The target is Cytochrome c-552 class I, from Acetobacter.

Target sequence: MLSSRFAYRLLCGGMLLFVAACSPKSGSSLYGTNCGICHHGGDGMPGSVPPLVNRIDQIASTPEGRKYLADVLMNGVSGPIKANGAAYSAEMPPFRYLKDEEVAAILTWLSQRGNLKPAPTISAADIATARADRKSAGKVAGEREELDRTHPIP

Starting minibinder: MSEKSFSKEELERKMEEYIKKNSGFKQFFEELKYFHENGDEGYIPDSFKDKGMTPEDIFRMLRVIYNTILKAILQ

The predicted pose of the binder on its target:
């Protein structure tokens, strides 16, 4: 029976909705809530989940990189990738339940944790564009490979 | 190297411990547990469906997160 268990789950979704309705969440807080379970403090999990710190800023430094990052968050990514020279069999889900400005805040905060100064900004418009152009997680991995040829991904 | 082997109850407890370290994820864990135990592919949490998450998106998300936590526990 799809009974009342769903009712108490509204609080988890409500926690995100509750925060969004009251005041904007910071990129760091949104990262902790939505990303930290797998990516931890930004170093990922060796052999399983790629790191993000010192990578997102470099990727976000071009429009093509920002498009790729937005496509990852809207569609996920699935397939072989490299991060800092190490191979991963990527399997990352989509995060369409987040608002465009929330995703932009997460990615911009991650960008700020890198070495590029000034840190690149990812905009809500970047996310909205990707949201409107749904594609498969495998196609996102192909997009990554194409991008890597012209703008090497760390 | 011995492979770790946990009973269902031990695995659930370790998953709960893992998720407690991320308090913002705690409520989502209850949805993961429900899907793990019941396999209800038609269920979409209300917080997700208004944002363009399809059933396919939800199942992929839950599978990936669950398997990632499982890998962390078994290491």
């Amino acid at each position: 029976m799809l009974s009342s268990r769903f009712a108490y789950r509204l609080l988890c979704g409500g926690m995100l909705l509750f925060v969004a309705a009251c005041s904007p969440k910071s990129g760091s807080s949104l990262y902790g809530t939505n990303c930290g379970i797998c990516h931890h403090g930004g170093d990922g999990m060796p052999g399983s989940v790629p790191p993000l710190v010192n990578r997102i800023d470099q990727i976000a430094s071009t429009p093509e990189g920002r498009k790729y990052l937005a496509d990852v968050l809207m569609n996920g990514v699935s397939g072989p990738i490299k991060a800092n020279g190490a191979a991963y069999s990527a399997e990352m889900p989509p995060f369409r339940y987040l608002k465009d400005e929330e995703v932009a805040a997460i990615l911009t905060w991650l960008s700020q944790r890198g070495n590029l100064k000034p840190a690149p900004t990812i905009s809500a418009a970047d996310i909205a564009t990707a949201r409107a152009d749904r594609k498969s997680a495998g196609k996102v991995a192909g997009e990554r490979e194409e991008l890597d040829r012209t703008h090497p991904i760390p | 190297m011995s492979e770790k082997s946990f009973s269902k109850e031990e695995l659930e407890r370790k998953m709960e411990e893992y998720i407690k370290k991320n308090s913002g994820f705690k409520q989502f864990f209850e949805e993961l547990k429900y899907f793990h135990e019941n396999g209800d592919e038609g269920y979409i949490p209300d917080s997700f469906k208004d944002k363009g998450m399809t059933p396919e998106d939800i199942f992929r998300m839950l599978r990936v997160i669950y398997n990632t936590i499982l890998k962390a526990i078994l290491q």

All structures and binding outcomes here are computed predictions, and none has been checked by experiment.

What do the replacements G24L and R60E do to the starting binder?

Result: Computed binding goes down, and the start remains the best design so far. Binder L24 gains packing against target T33 and Y97. However, binder R60 hydrogen-bonds to the target backbone at N75, V77 and M92 and forms a salt bridge with E91, whereas E60 loses these bonds and puts a negative charge beside E91. The pose shifts, and the charge reversal is the likelier cause of the decline.

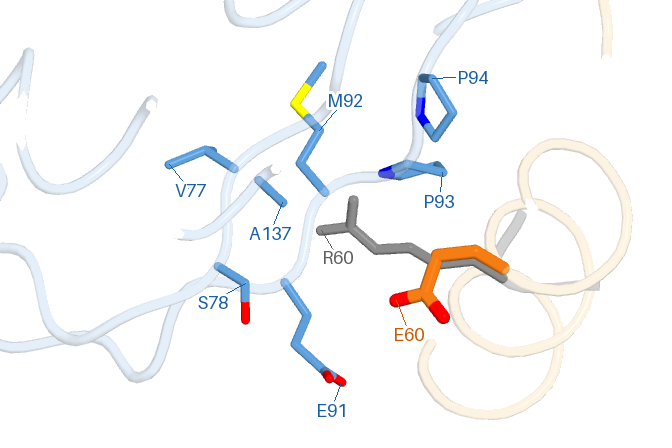
R60E, with the old side chain gray, the new one orange and target residues, including V77, E91 and M92, blue. Only one of the repeated predictions is pictured each time, with dashes for its possible hydrogen bonds; only those that persist from model to model count as bonds in the text.

How does the mutant with Q27M and V64W fare?

Result: It is far inferior by the score and is set aside. Binder position 27 makes no lasting contact either way. W64 keeps valine's packing against target E91 and P93 and adds a hydrogen bond to the E91 backbone, but binder R60 loses its bonds to N75 and V77. The bulky ring may disturb this arginine, one turn away on helix 4.

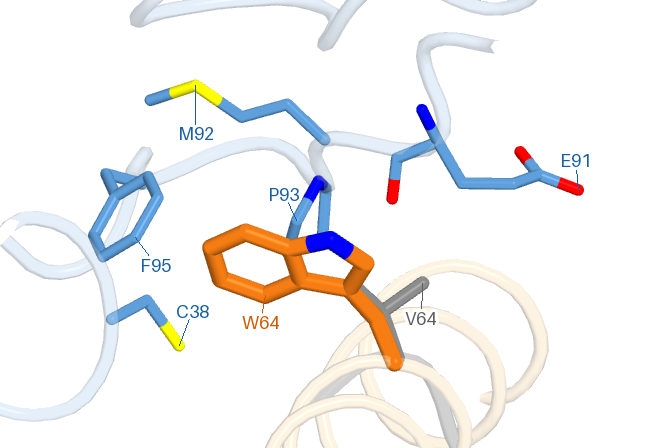
V64W beside target C38, E91, M92, P93 and F95.

What happens with D46W and V64K?

Result: The pair is predicted to weaken binding and is not kept. Binder position 46 has no steady contact before or after. K64 still lies against target E91 and P93, but forms no salt bridge with the glutamate, and binder R60 loses its bond to target V77. A longer side chain at 64 again seems to unsettle the arginine.

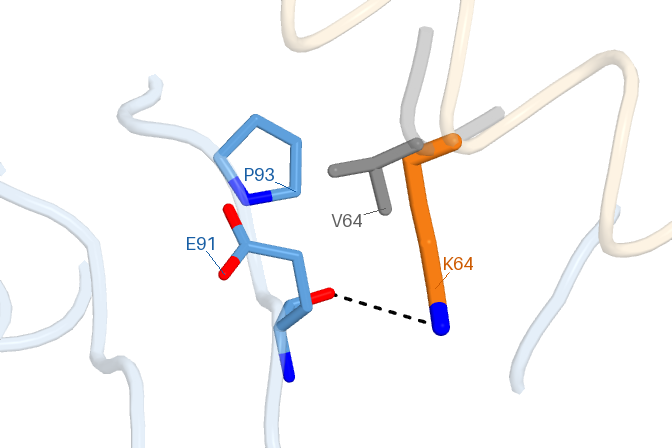
V64K beside target E91 and P93.

What is the effect of D46Y with K51S?

Result: Computed binding is about unchanged, so the start stays in place. Binder Y46 does not engage the target. S51, in helix 3, still touches target Y97, though the backbone hydrogen bond to R131 goes, while binder I65 gains contact with target I37. The long lysine appears dispensable here.

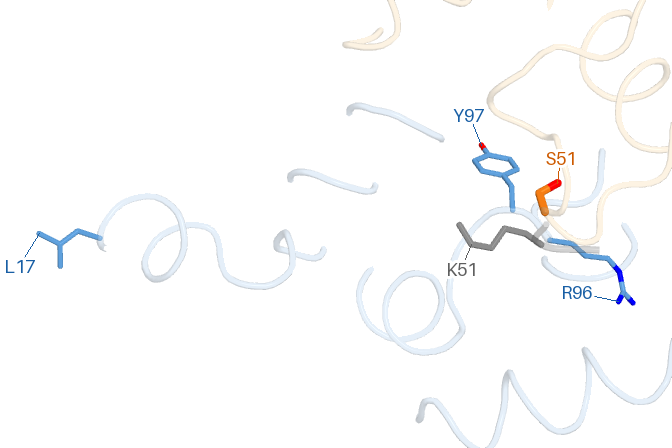
K51S near target R96 and Y97.

How do Y18W and R60N affect the design?

Result: The predicted effect is strongly negative, and both are dropped. The mutant cannot be placed reliably on the target, so its contacts are unknown. It removes binder Y18, which hydrogen-bonds to target H40 and the I37 backbone, along with R60. Tryptophan lacks the tyrosine hydroxyl and asparagine lacks arginine's reach and charge, so either could be responsible.

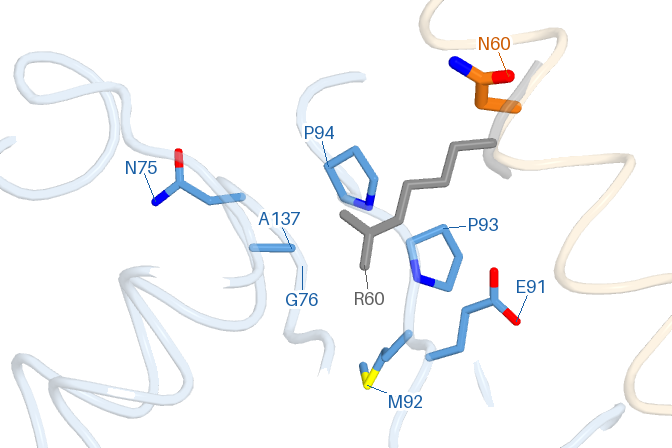
R60N with target N75, E91, M92 and P93.

What follows from combining F25V and D46R?

Result: This mutant is expected to be a weaker binder and is discarded. Binder position 25, in helix 2, rests against target I37 as either phenylalanine or valine, and R46 finds no steady partner. The contacts do not explain the drop, although the smaller valine may cover I37 less fully.

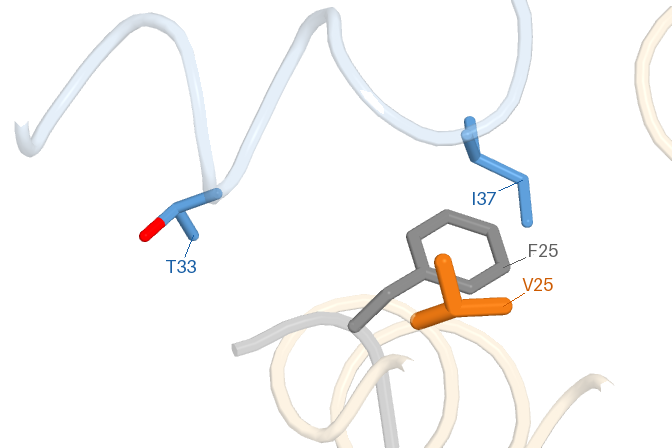
F25V beside target T33 and I37.

How does Y43M with V64Y compare with the best design so far?

Result: Computed binding falls sharply, and neither replacement is kept. Binder loop position 43 makes no lasting contact in either form. Y64 touches target M92 as well as E91 and P93, but binder R60 loses its bond to V77 and its salt bridge with E91. As with tryptophan, extra contact at 64 appears to come at the arginine's expense.

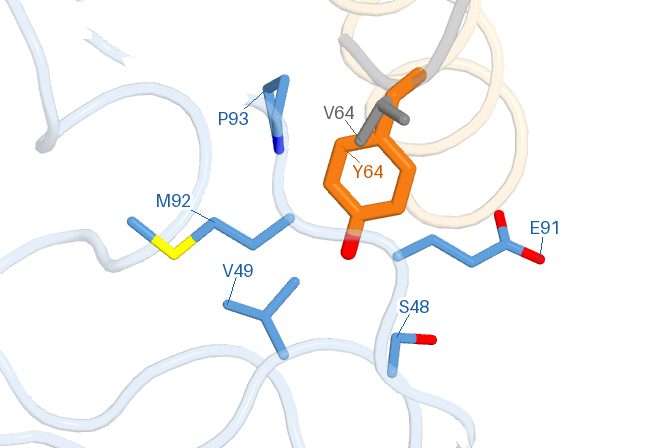
V64Y among target S48, V49, E91, M92 and P93.

What do S47L and K51Y do in the binder's helix 3?

Result: The mutant is inferior by the score, so the start still stands. Binder L47 grazes target Y97, where serine had no steady contact. Y51 keeps lysine's contact with Y97 and the backbone bond to R131, and adds packing against target R96, K99 and R131. These broader contacts leave the decline unexplained.

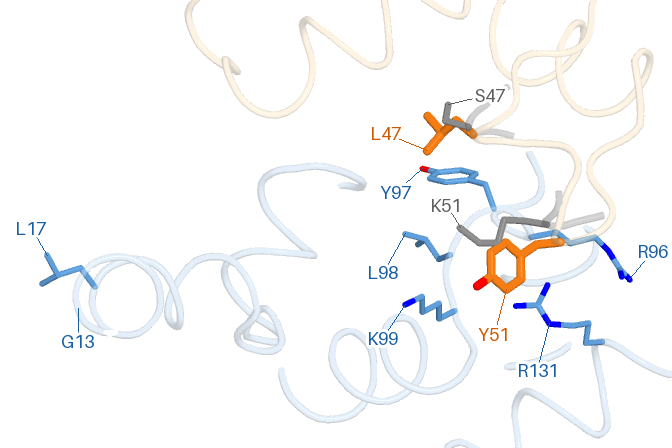
K51Y and S47L near target R96, Y97, K99 and R131.

What comes of pairing F28M with M61F?

Result: Computed binding goes up, and this mutant becomes the best design so far. Binder M28 reaches target Y97, which F28 did not steadily touch. F61 retains methionine's contacts with target P93 and Y97 and adds F95. An aromatic ring plausibly suits this patch of proline and aromatic residues, while flexible methionine may fit more easily alongside it. Neither replacement can be credited alone, and both carry forward.

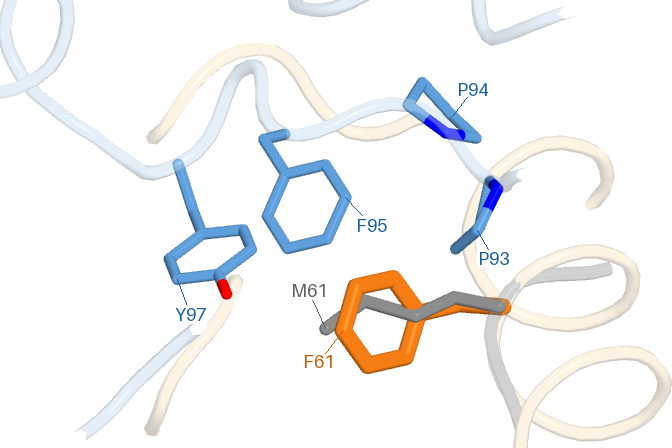
M61F beside target P93, P94, F95 and Y97.

How does this design respond to G24E and K26Y?

Result: The predicted effect is negative, and the pair is dropped. Binder E24 only brushes target G32 and T33, where glycine had no steady contact, and position 26 engages nothing before or after. Such faint contact changes do not reveal which replacement is responsible.

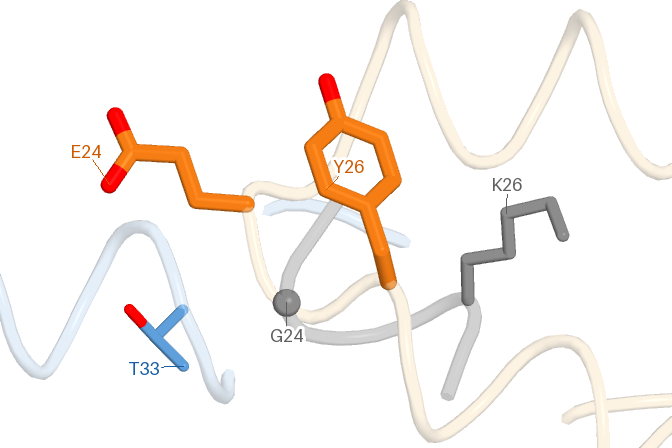
G24E and K26Y with target T33.

What do the loop replacements M1P and G42S do?

Result: They are predicted to strengthen binding, and both join the best design so far. Neither binder position has steady target contact before or after. Elsewhere, binder K51 gains contact with target K99 and a backbone bond to R131, and binder V64 now meets target M92. The effect is presumably indirect, perhaps through stiffer loops, since both new residues restrict the backbone more than the old ones.

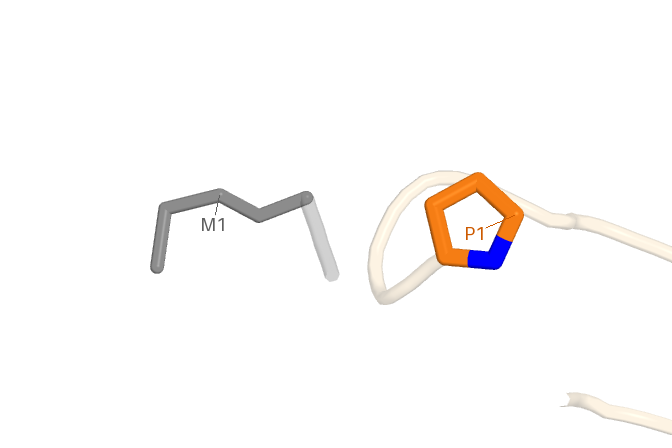
M1P, with the old binder laid onto the new pose and no target residue near enough to draw.

How does the mutant carrying R63M and I69V perform?

Result: It is expected to bind more weakly and is not kept. In the best design so far, binder R63 forms a salt bridge with target E91, which neutral methionine cannot replace. V69 still contacts target I37, as isoleucine did, while binder V64 loses touch with target M92. The lost charge pair is a plausible cause, though the shorter side chain at 69 may contribute.

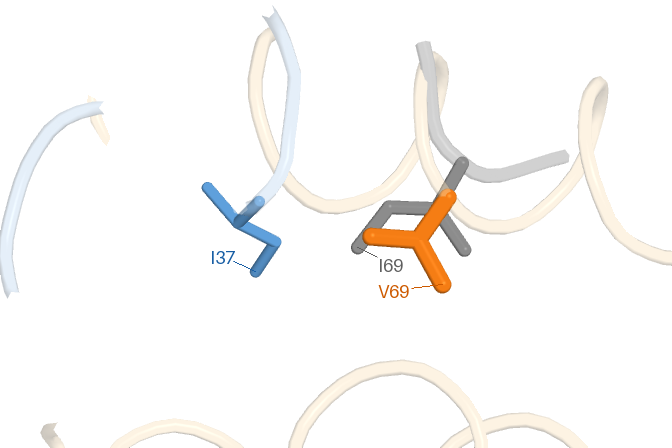
I69V beside target I37.

What changes with K51Q and V64S?

Result: The predicted effect is roughly neutral, and the best design so far stays as it is. Binder Q51 keeps the contact with target Y97 and the backbone bond to R131 but leaves K99. S64 stays against target E91 and P93 but leaves M92, and binder R60 gains contact with P94. Position 64 seems to accept a smaller residue more readily than a larger one.

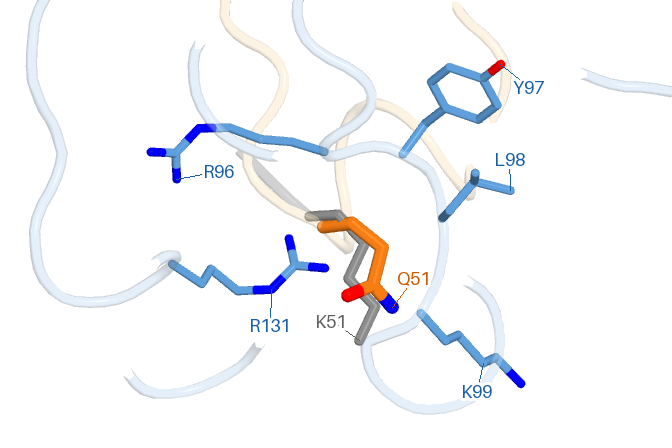
K51Q near target Y97, K99 and R131.

What happens when helix 4 receives F61R and I65L?

Result: Computed binding drops steeply, and both are rejected. Binder R61 still lies against target P93 and Y97, and hydrogen-bonds to Y97, but loses F95. Position 65 only skims the target with either residue. The binder also loses the N22 bond to target G32, the M53 contact with P94 and the V64 contact with M92. Placing a charge in this largely nonpolar patch probably costs more than the new hydrogen bond returns.

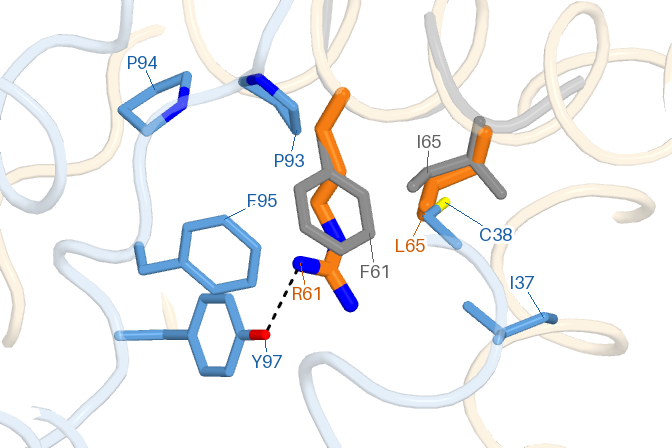
F61R and I65L with target I37, C38, P93, F95 and Y97.

Where do D57Q and V64L take the design?

Result: The mutant is far inferior by the score and is set aside. No dependable bound arrangement emerges, so only the old contacts offer clues. Binder D57 sits against target P94 and forms a salt bridge with R134, a pairing unavailable to glutamine. Leucine also adds bulk at 64, where valine fits against target E91, M92 and P93. Either change, or both, could matter.

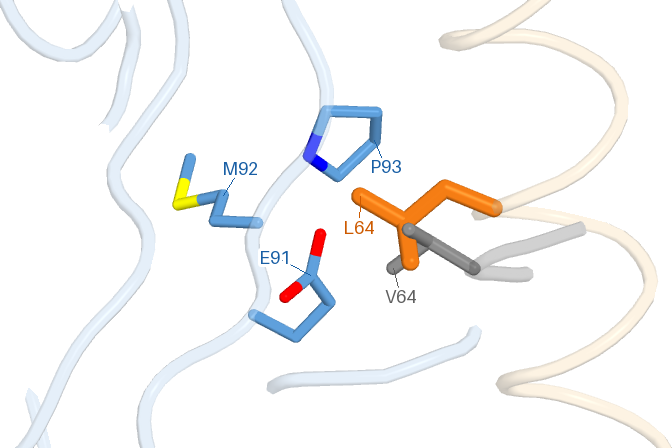
V64L, with the mutant laid onto the earlier design's pose, beside target E91, M92 and P93.

What is the outcome of G24E together with K51H?

Result: This mutant is superior by the score and becomes the best design so far. Where glycine merely grazed target T33, binder E24 presses against it, hydrogen-bonds to it and forms a salt bridge with target K25. H51 preserves lysine's contacts and adds a hydrogen bond to the target Y97 backbone, and binder N22 gains one to the T33 backbone. These polar links probably account for the gain. G24E made no such bridge when paired with K26Y in an earlier design, so its value may depend on context, and it cannot be separated from that of K51H.

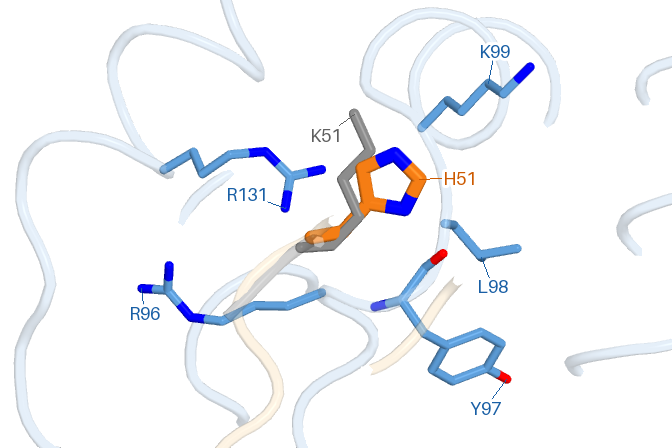
K51H near target R96, Y97, K99 and R131.

How do Y18N and S47Y work out?

Result: They are predicted to weaken binding greatly, and neither is kept. Binder Y47 lies more fully against target Y97 than serine did. N18, however, scarcely reaches target I37 and loses tyrosine's hydrogen bonds to H40 and the I37 backbone. Asparagine is probably too short to serve at this helix 1 position, although a cost from Y47 cannot be excluded.

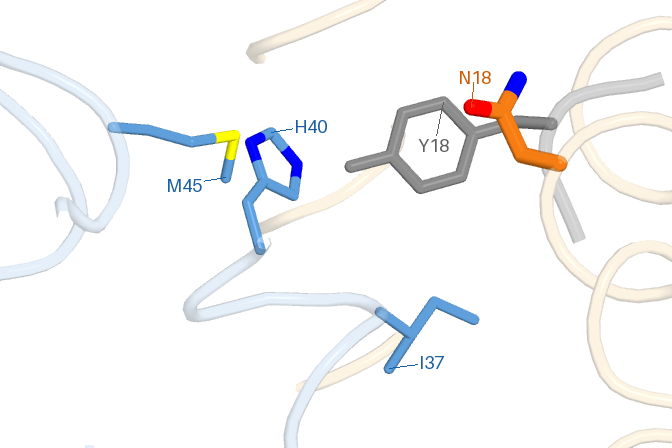
Y18N with target I37, H40 and M45.

The best design overall carries M1P, G24E, F28M, G42S, K51H and M61F. It is far superior to the start by the score, and its interface is predicted with confidence.

Final sequence: PSEKSFSKEELERKMEEYIKKNSEFKQMFEELKYFHENGDESYIPDSFKDHGMTPEDIFRFLRVIYNTILKAILQ

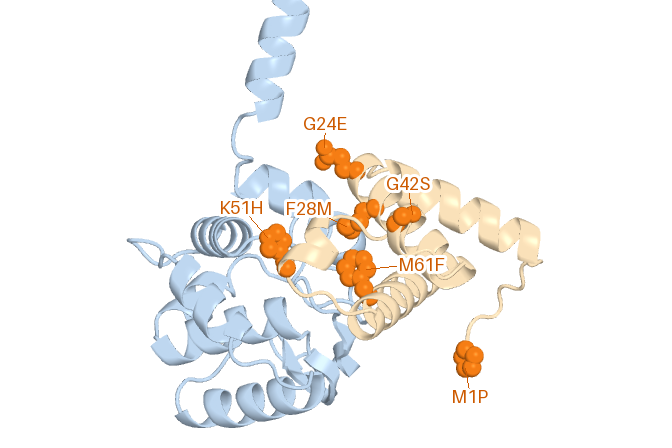
The whole final complex, with the target pale blue, the binder pale orange and the side chains that differ from the start as orange spheres.

The predictions favor a binder that covers two largely nonpolar target patches and surrounds them with well-placed polar groups. Because every mutant pairs two replacements, the preferences at single positions are inferences. On the target stretch from P93 to Y97, they favor hydrophobic side chains, namely binder F61 and M28 alongside F48 and M53. At target I37, they favor aromatic binder residues: F25, and Y18, which also hydrogen-bonds to target H40.

Among polar contacts, the predictions favor keeping binder R60 for its bonds to the target backbone, R63 opposite target E91, and D57 opposite target R134. Binder E24, facing target K25 and T33, does well together with H51 beside target Y97. Binder position 64 is best kept small, as valine or serine. The changes to avoid are extra bulk at 64, a charge at 61, an acidic or short residue at 60, and smaller side chains at 18 or 25. Added contacts alone do not ensure better predicted binding, especially when they disturb the bonds made by R60.